Target, a bacterial DUF86 domain-containing protein: MNPHLKQTLESAFRECETHRQKIQRAQLLLQPLFPLTVTVFEQLSEEDVEHLDQLIYRFTKMQDAMGKRLFPSIHGLLEESSDPVAFLDILHRLEKLGVLTSVAAWQLFRNLRNNLAHDYPEGVSQTVDTLNLLIERMGAFIGLFETAQKDWQRRMSARA

Starting minibinder, 87 residues: MSIFDEFSPEQRIGLRQFFIDGRKMSPEEAQEALDELIERLGIDEDDADYLRYRANVAFNPDYKGSDDQSELLLSILREQYNFDENN

A model of the two together, with the target as the first chain:
């Protein structure tokens, strides 16, 4: 087992676990406000805006850790090949192996993230719709991480 | 509840005071002061990265966020930090 890839994977698991905890806490505190309307969004308290910003920050960093370190490291450790592989092909391979439940679900979250990053002042309704969908689907996003975590734990236990 | 409620009482006091004092610093001075506070209070690296992001939002008018942040939320957060400027 490549020790560099193993260390990278373990670091990514630890990082993602922290983001998951922060996301879930923020989501619990925000729950009474959702689904948002434009009126409620424009009247959010300072604390609610801070929780929402942390949730998006953590979601973004967690998806980055999964896409840049967690999934490529799992793929490298399982496939035992150094040949370059396109990231989308990594995801499809991990889906076939059961490490990733759905490539389509991953793409949904990339699209939601892109919509938030390119919002504009006259697009408050679009921002509200994107936030509502992100919150509604957050369990599925966290499920992408948890599936990979459980699959890896199962594989490591099987060697005993 | 505040984002600081997850920190120990000593950490919360230091962080709240930093976010008050940082208004009087250049962005670079604020980041240096925050780094010193993070080290002194033993703040975890993941929390430290989040606090550096928040200090940039609060004290760096040129900070635009990453391409992955909501521009609308960043503008709202900045209004919250930039109350009455009578000097």

The site on the target is mostly helical. It includes a charged stretch from Arg14 to Arg25, a run of mixed acidic and hydrophobic residues from Phe41 to Lys61, and a region from Arg113 to Thr127. All structures and binding effects here are predictions from modelled interfaces, not measurements. Each mutant of the binder is compared with the parent sequence, meaning the best design up to that point.

Q: What is the effect of Asp46Phe, in the binder's third helix?

A: Predicted binding is stronger, and the mutant becomes the parent sequence. Asp46 hydrogen-bonds to and rests against target Thr18. Phe46 spreads across target Arg14, Glu15 and Thr18, and a backbone hydrogen bond forms with target Arg58, which binder Tyr50 now also touches. The ring probably covers the nonpolar parts of these side chains better, while removing a negative charge near target Glu15.

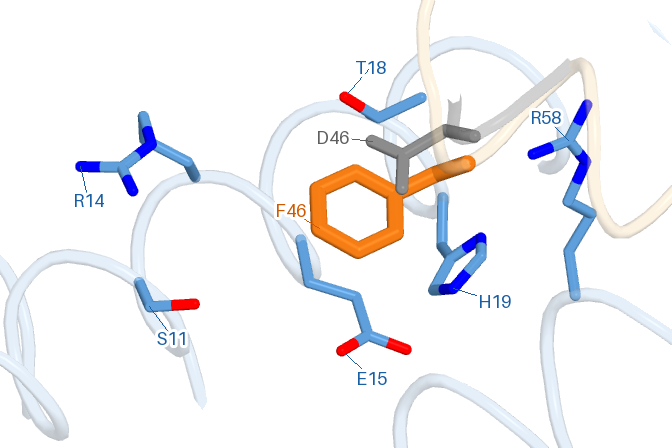
Asp46Phe beside target Arg14, Glu15, Thr18 and Arg58, with the old side chain in gray, the new one in orange and target residues in blue. Each close-up shows one of several predicted models, with close polar atoms joined by dashes; the text follows the consensus of the predictions, so the two can differ.

Q: How does Glu6Arg, in the binder's opening loop, fare?

A: It is strongly disfavored by the calculation. Glu6 forms salt bridges with target Lys22 and Arg25 and a hydrogen bond with target Gln54. The mutant cannot be placed reliably on the target, plausibly because arginine turns that attraction into repulsion.

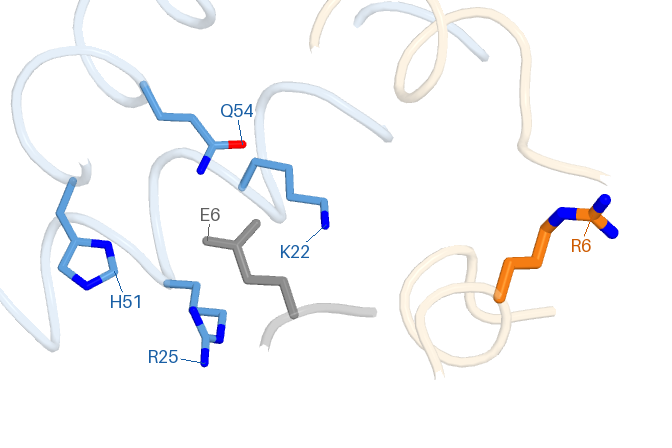
Glu6Arg laid onto the parent's pose, near target Lys22, Arg25 and Gln54.

Q: What follows from Phe46Asn?

A: Predicted binding is much weaker. Asn46 still meets target Glu15 and Thr18 and keeps the backbone hydrogen bond to Arg58, but it no longer reaches Arg14. Binder Arg54 and Ile76 also lose packing. Since asparagine is neutral, phenylalanine's advantage over aspartate seems to owe more to its broad nonpolar surface than to the removal of charge.

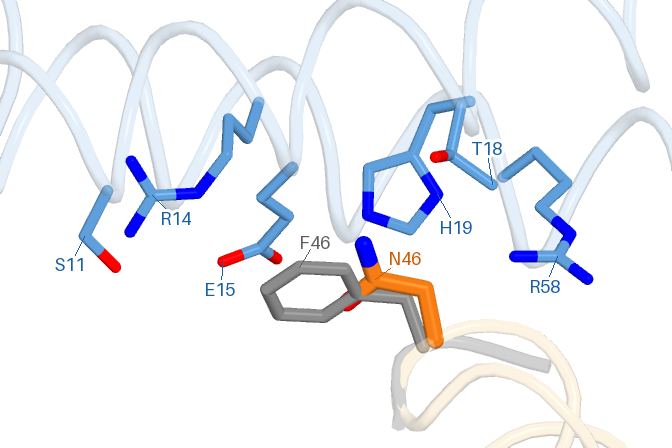
Phe46Asn beside target Arg14, Glu15, Thr18 and Arg58.

Q: What about Leu72Pro, near the start of the fourth helix?

A: This mutation is expected to hurt. Leu72 nestles against target Phe41, Val124 and Thr127, whereas proline only grazes Phe41 and Thr127. Binder Ser70 gains a backbone hydrogen bond with target Leu116, but both it and Glu71 lose their bonds to target Asp119. Proline is probably too compact to fill this hydrophobic patch.

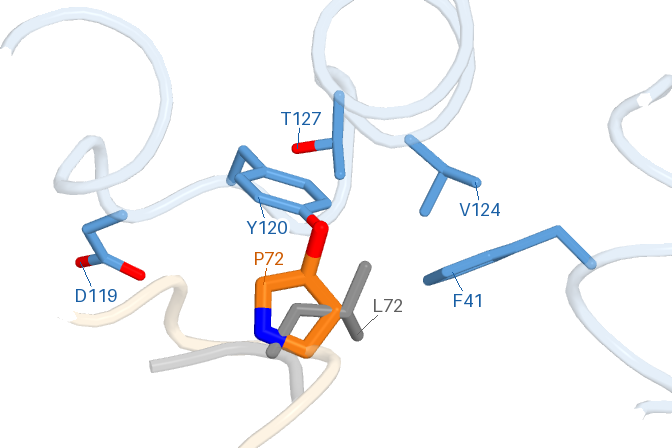
Leu72Pro with target Phe41, Asp119, Val124 and Thr127.

Q: How do Asp44Gly, Asp47Leu and Arg54Ser perform together?

A: The calculation heavily disfavors this mutant and finds no dependable binding arrangement. In the parent sequence, loop residue Asp44 only brushes target Thr18, but two salt bridges leave the third helix: Asp47 to target Arg58, and Arg54 to target Glu50. Neither leucine nor serine can form one. That is a likely explanation, although the three effects cannot be separated.

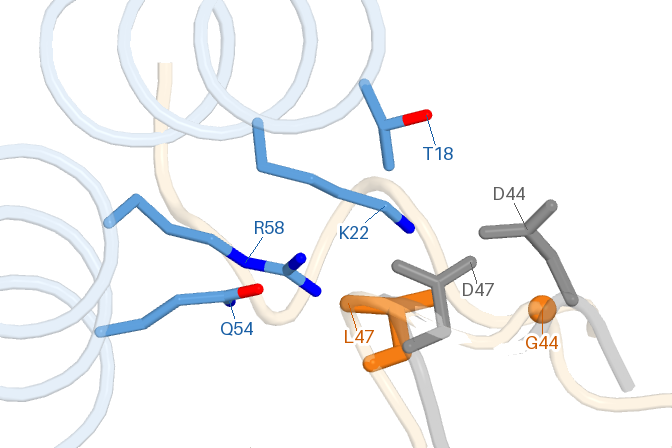
Asp47Leu and Asp44Gly laid onto the parent's pose, near target Thr18, Lys22 and Arg58.

Q: What does Gln80Arg do in the fourth helix?

A: Predicted binding is about the same, so the parent sequence stays. Gln80 lies against target Glu46 and Val49. Arginine keeps the Glu46 contact and trades Val49 for a hydrogen bond to the backbone of target Leu44, apparently an even exchange.

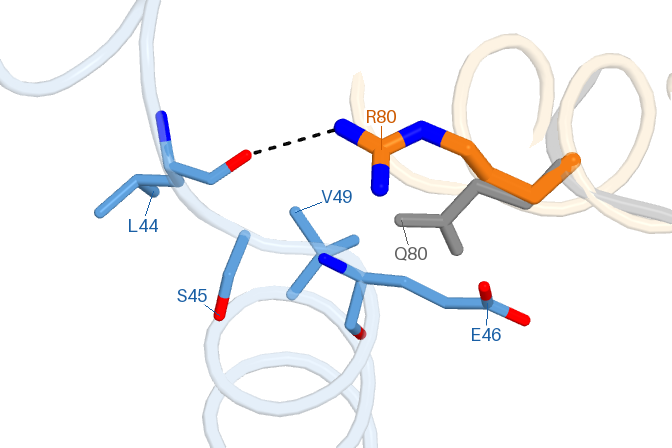
Gln80Arg near target Leu44, Glu46 and Val49.

Q: What happens with Asp47Glu, Tyr53Leu and Leu73Glu combined?

A: They are expected to hurt badly, and the model gives no trustworthy complex. Glu47 keeps the charge that pairs with target Arg58 but lengthens the side chain. Binder Tyr53 packs against target Asp53 and Tyr57 and hydrogen-bonds to the aspartate, a bond leucine's side chain cannot make. Glu73 puts a charge where leucine meets target Phe41 and Leu52. Any of these could contribute.

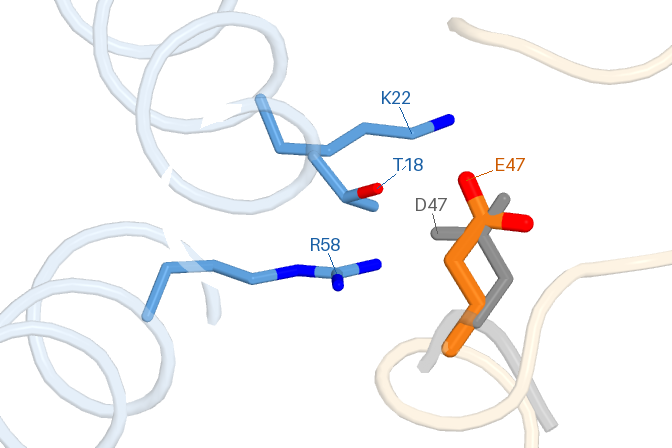
Asp47Glu laid onto the parent's pose, near target Thr18, Lys22 and Arg58.

Q: How does a mutant with the loop mutations Ile3Ser, Asp5Arg and Ser70Glu compare?

A: Predicted binding is far weaker, with no convincing placement on the target. In the parent sequence, Ile3 leans on target Glu50, Asp5 lightly touches target Arg25, and Ser70 hydrogen-bonds to target Asp119. The mutant shrinks the first and brings like charges together at the other two. Each looks costly, but none is tested alone.

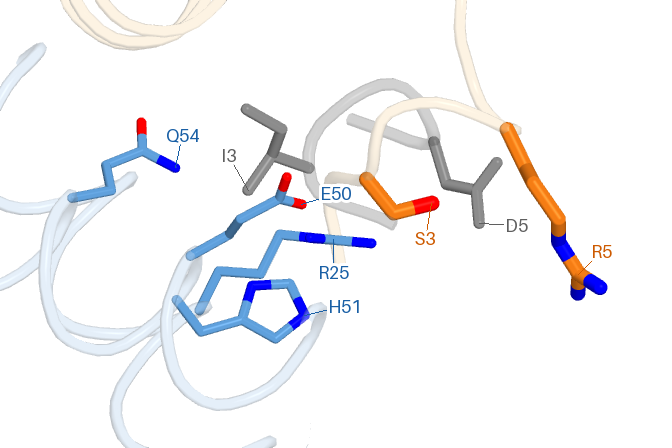
Ile3Ser and Asp5Arg laid onto the parent's pose, near target Arg25, Glu50 and His51.

Q: What is the result of Ile3Val, Glu6Asp and Arg54Gln?

A: The combination is disfavored by the calculation. Val3 still rests on target Glu50. The shorter Asp6 keeps the salt bridge to target Arg25 but loses the one to Lys22 and the hydrogen bond to Gln54. Binder Gln54 hydrogen-bonds to target Asp53, replacing arginine's salt bridge with Glu50. The two lost charge pairs may jointly explain the decline.

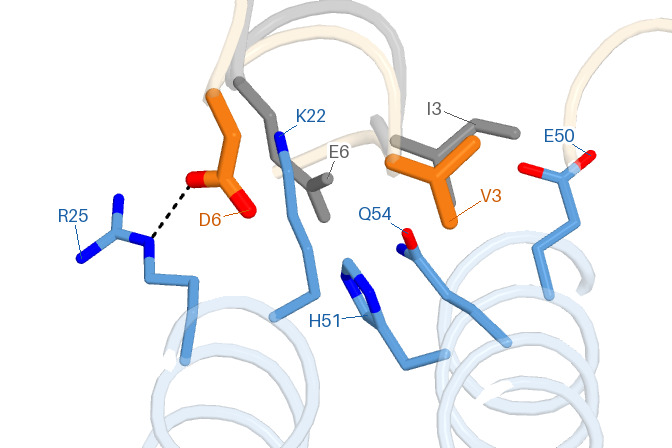
Glu6Asp and Ile3Val beside target Lys22, Arg25 and Glu50.

Q: How does Glu71Pro, at the start of the fourth helix, turn out?

A: It is expected to help and is carried into the parent sequence. Glu71 makes a backbone hydrogen bond to target Asp119, while Pro71 packs against target Ala117 instead. Proline often suits the first position of a helix, so it may steady this segment. It also removes an acid from the vicinity of Asp119.

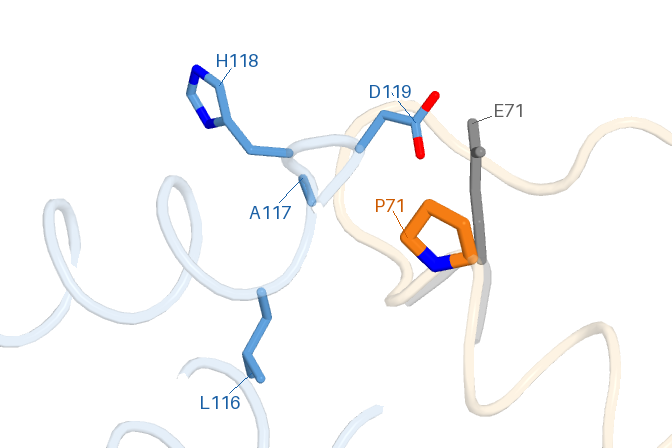
Glu71Pro beside target Ala117 and Asp119.

Q: What comes of Ile3Val, Asp67Glu and Leu72Ile together?

A: The calculation shows no clear preference, and the mutant is not kept. Val3 holds on to target Glu50 and adds His51. Glu67, like aspartate, hardly reaches target Ala117. Ile72 keeps target Phe41 and Val124, exchanging Thr127 for Gly123. Similar hydrophobic side chains appear acceptable at binder positions 3 and 72.

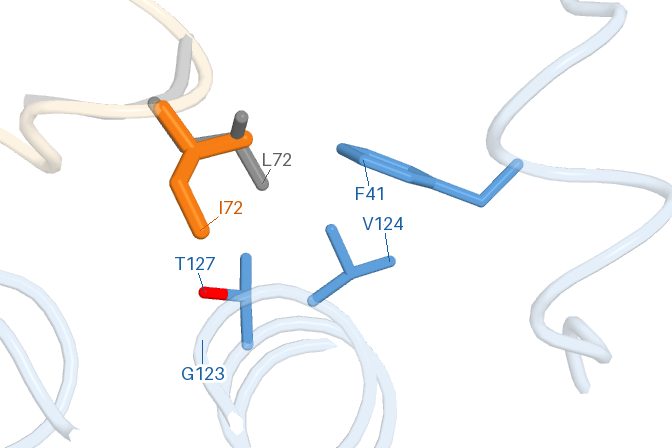
Leu72Ile against target Phe41, Gly123, Val124 and Thr127.

Q: And the loop mutation Asp67Glu on its own?

A: Predicted binding is essentially unchanged, and the parent sequence stands. Either acid makes only glancing contact with target Ala117, so the extra length seems to offer little. Elsewhere, binder Asp84 comes close to the similarly charged target Glu46.

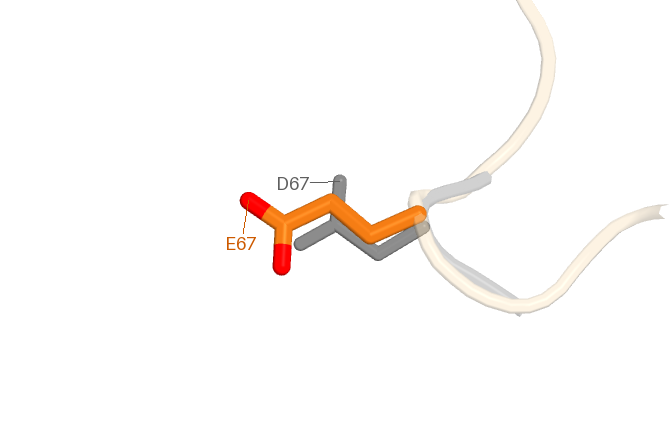
Asp67Glu, with no target residue close enough to be drawn.

Q: What does Leu74Ile do in the fourth helix?

A: It is expected neither to help nor to hurt, and it is not adopted. Neither side chain keeps consistent contact with the target. Binder Pro71 gains packing on target Asp119 while binder Arg54 loses some on target Glu50, with no evident net effect.

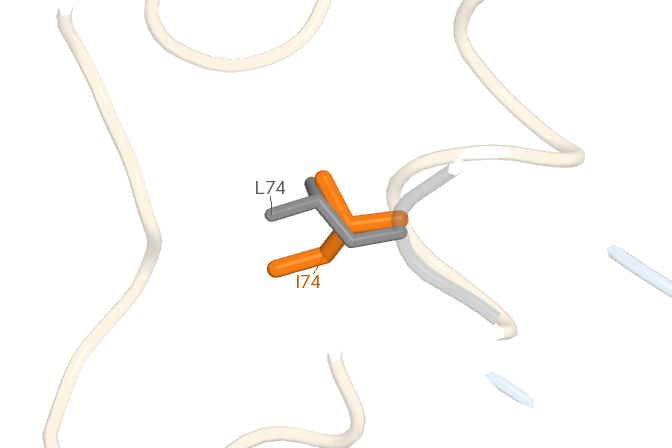
Leu74Ile, with no target residue near enough to appear.

Q: How do Ile13Val, Asp67Glu and Gln69Gly fare as a set?

A: The calculation favors them, and all three enter the parent sequence. Position 13, in the first helix, has no lasting target contact before or after. Gly69, like glutamine, only skims the surface, but the contacts around it change. Binder Ser66 and Glu67 gain backbone hydrogen bonds with target Arg113. Binder Asp68 gives up its salt bridge to Arg113, leaves the like-charged target Asp64 and settles against target Tyr57.

Glycine's flexibility may let the loop fit better. Asp67Glu alone makes no difference, so the gain probably needs at least one of the other mutations, but neither is isolated.

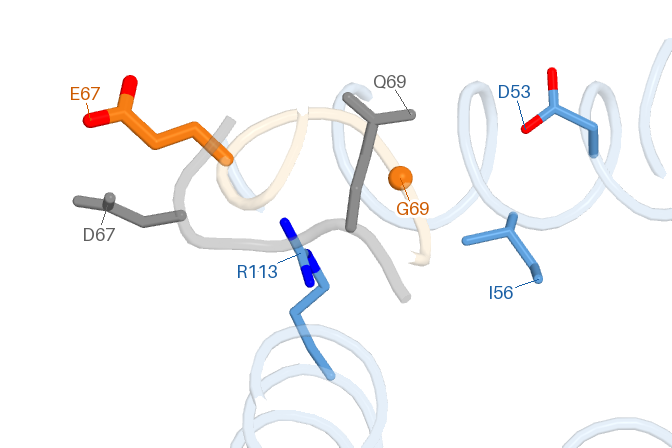
Gln69Gly and Asp67Glu near target Asp53, Ile56 and Arg113.

Q: What is the effect of Ser2Arg, in the opening loop?

A: Predicted binding is weaker. Ser2 scarcely touches target Glu47 and His51, whereas arginine packs on Glu47 and gains a backbone hydrogen bond with target Glu50. However, binder Met1 loses its packing on target Leu29 and its backbone hydrogen bonds with Glu47 and His51. The new contacts seem to cost more at the neighboring residue than they bring.

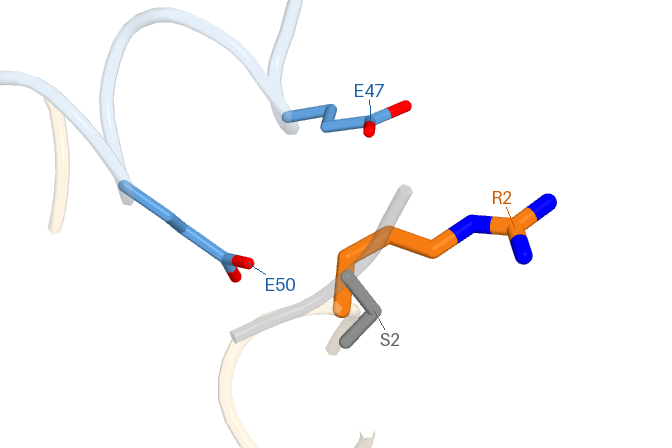
Ser2Arg beside target Glu47 and Glu50.

Q: How does Ile76Val, in the fourth helix, compare?

A: The calculation disfavors it. Ile76 spans target Phe41 and Val49, but valine, one carbon smaller, reaches only Val49. Binder Leu73 gains contact with target Ile56, while binder Ser66 loses its bond to target Arg113. Isoleucine's reach to Phe41 probably matters.

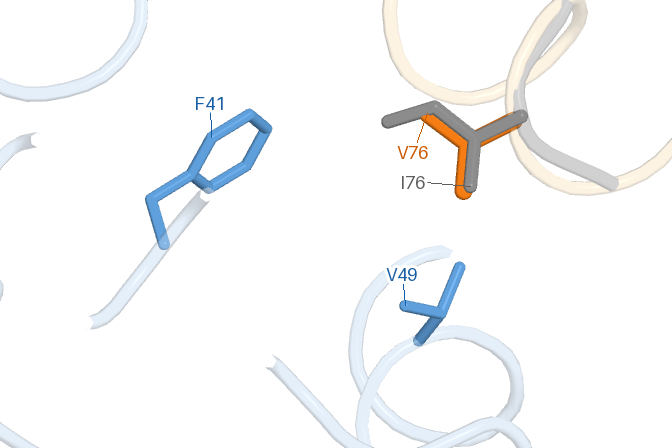
Ile76Val with target Phe41 and Val49.

Q: What happens with Leu77Asn, in the same helix?

A: It is expected to hurt greatly. Leu77 sits against target Val49, Glu50 and Asp53, while asparagine holds no stable contact. The binder shifts position, and its loop at residues 66 to 68 loses both backbone bonds to target Arg113 and the packing on Tyr57. Leucine's nonpolar bulk likely helps seat the whole binder.

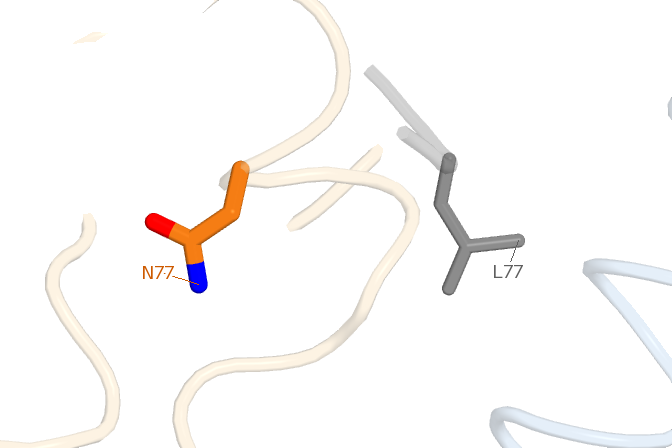
Leu77Asn with the old binder laid onto the new pose and no target residue close enough to be drawn.

The best design overall carries Ile13Val, Asp46Phe, Asp67Glu, Gln69Gly and Glu71Pro. Its interface is modelled with confidence, and its predicted binding is much stronger than that of the starting design.

Final sequence: MSIFDEFSPEQRVGLRQFFIDGRKMSPEEAQEALDELIERLGIDEFDADYLRYRANVAFNPDYKGSEDGSPLLLSILREQYNFDENN

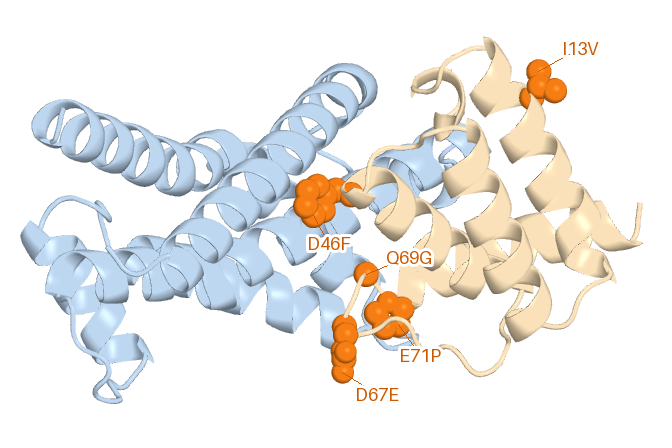
The final complex, with the target in pale blue, the binder in pale orange and side chains that differ from the start as orange spheres.

Against this target, the predictions favor sizable hydrophobic side chains in two places. One is Phe46, covering target Arg14, Glu15 and Thr18. The other is the face of the fourth helix, where leucine or isoleucine at 72, with Leu73, Ile76 and Leu77, covers the surface around target Phe41, Val49 and Val124.

They also favor matched charges, most clearly binder Glu6 beside target Lys22 and Arg25. Binder Asp47 opposite target Arg58, Arg54 opposite target Glu50 and Tyr53 against target Asp53 and Tyr57 look worth keeping, though they are changed only in groups. Proline suits position 71, and the preferred loop before it, containing Gly69, offers its backbone to target Arg113.

The calculations argue against a positive charge at position 6, small polar residues at 46 or 77, proline at 72, a shorter side chain at 76, and mutations that dislodge Met1. The substitutions tried singly at 67, 74 and 80 make little predicted difference.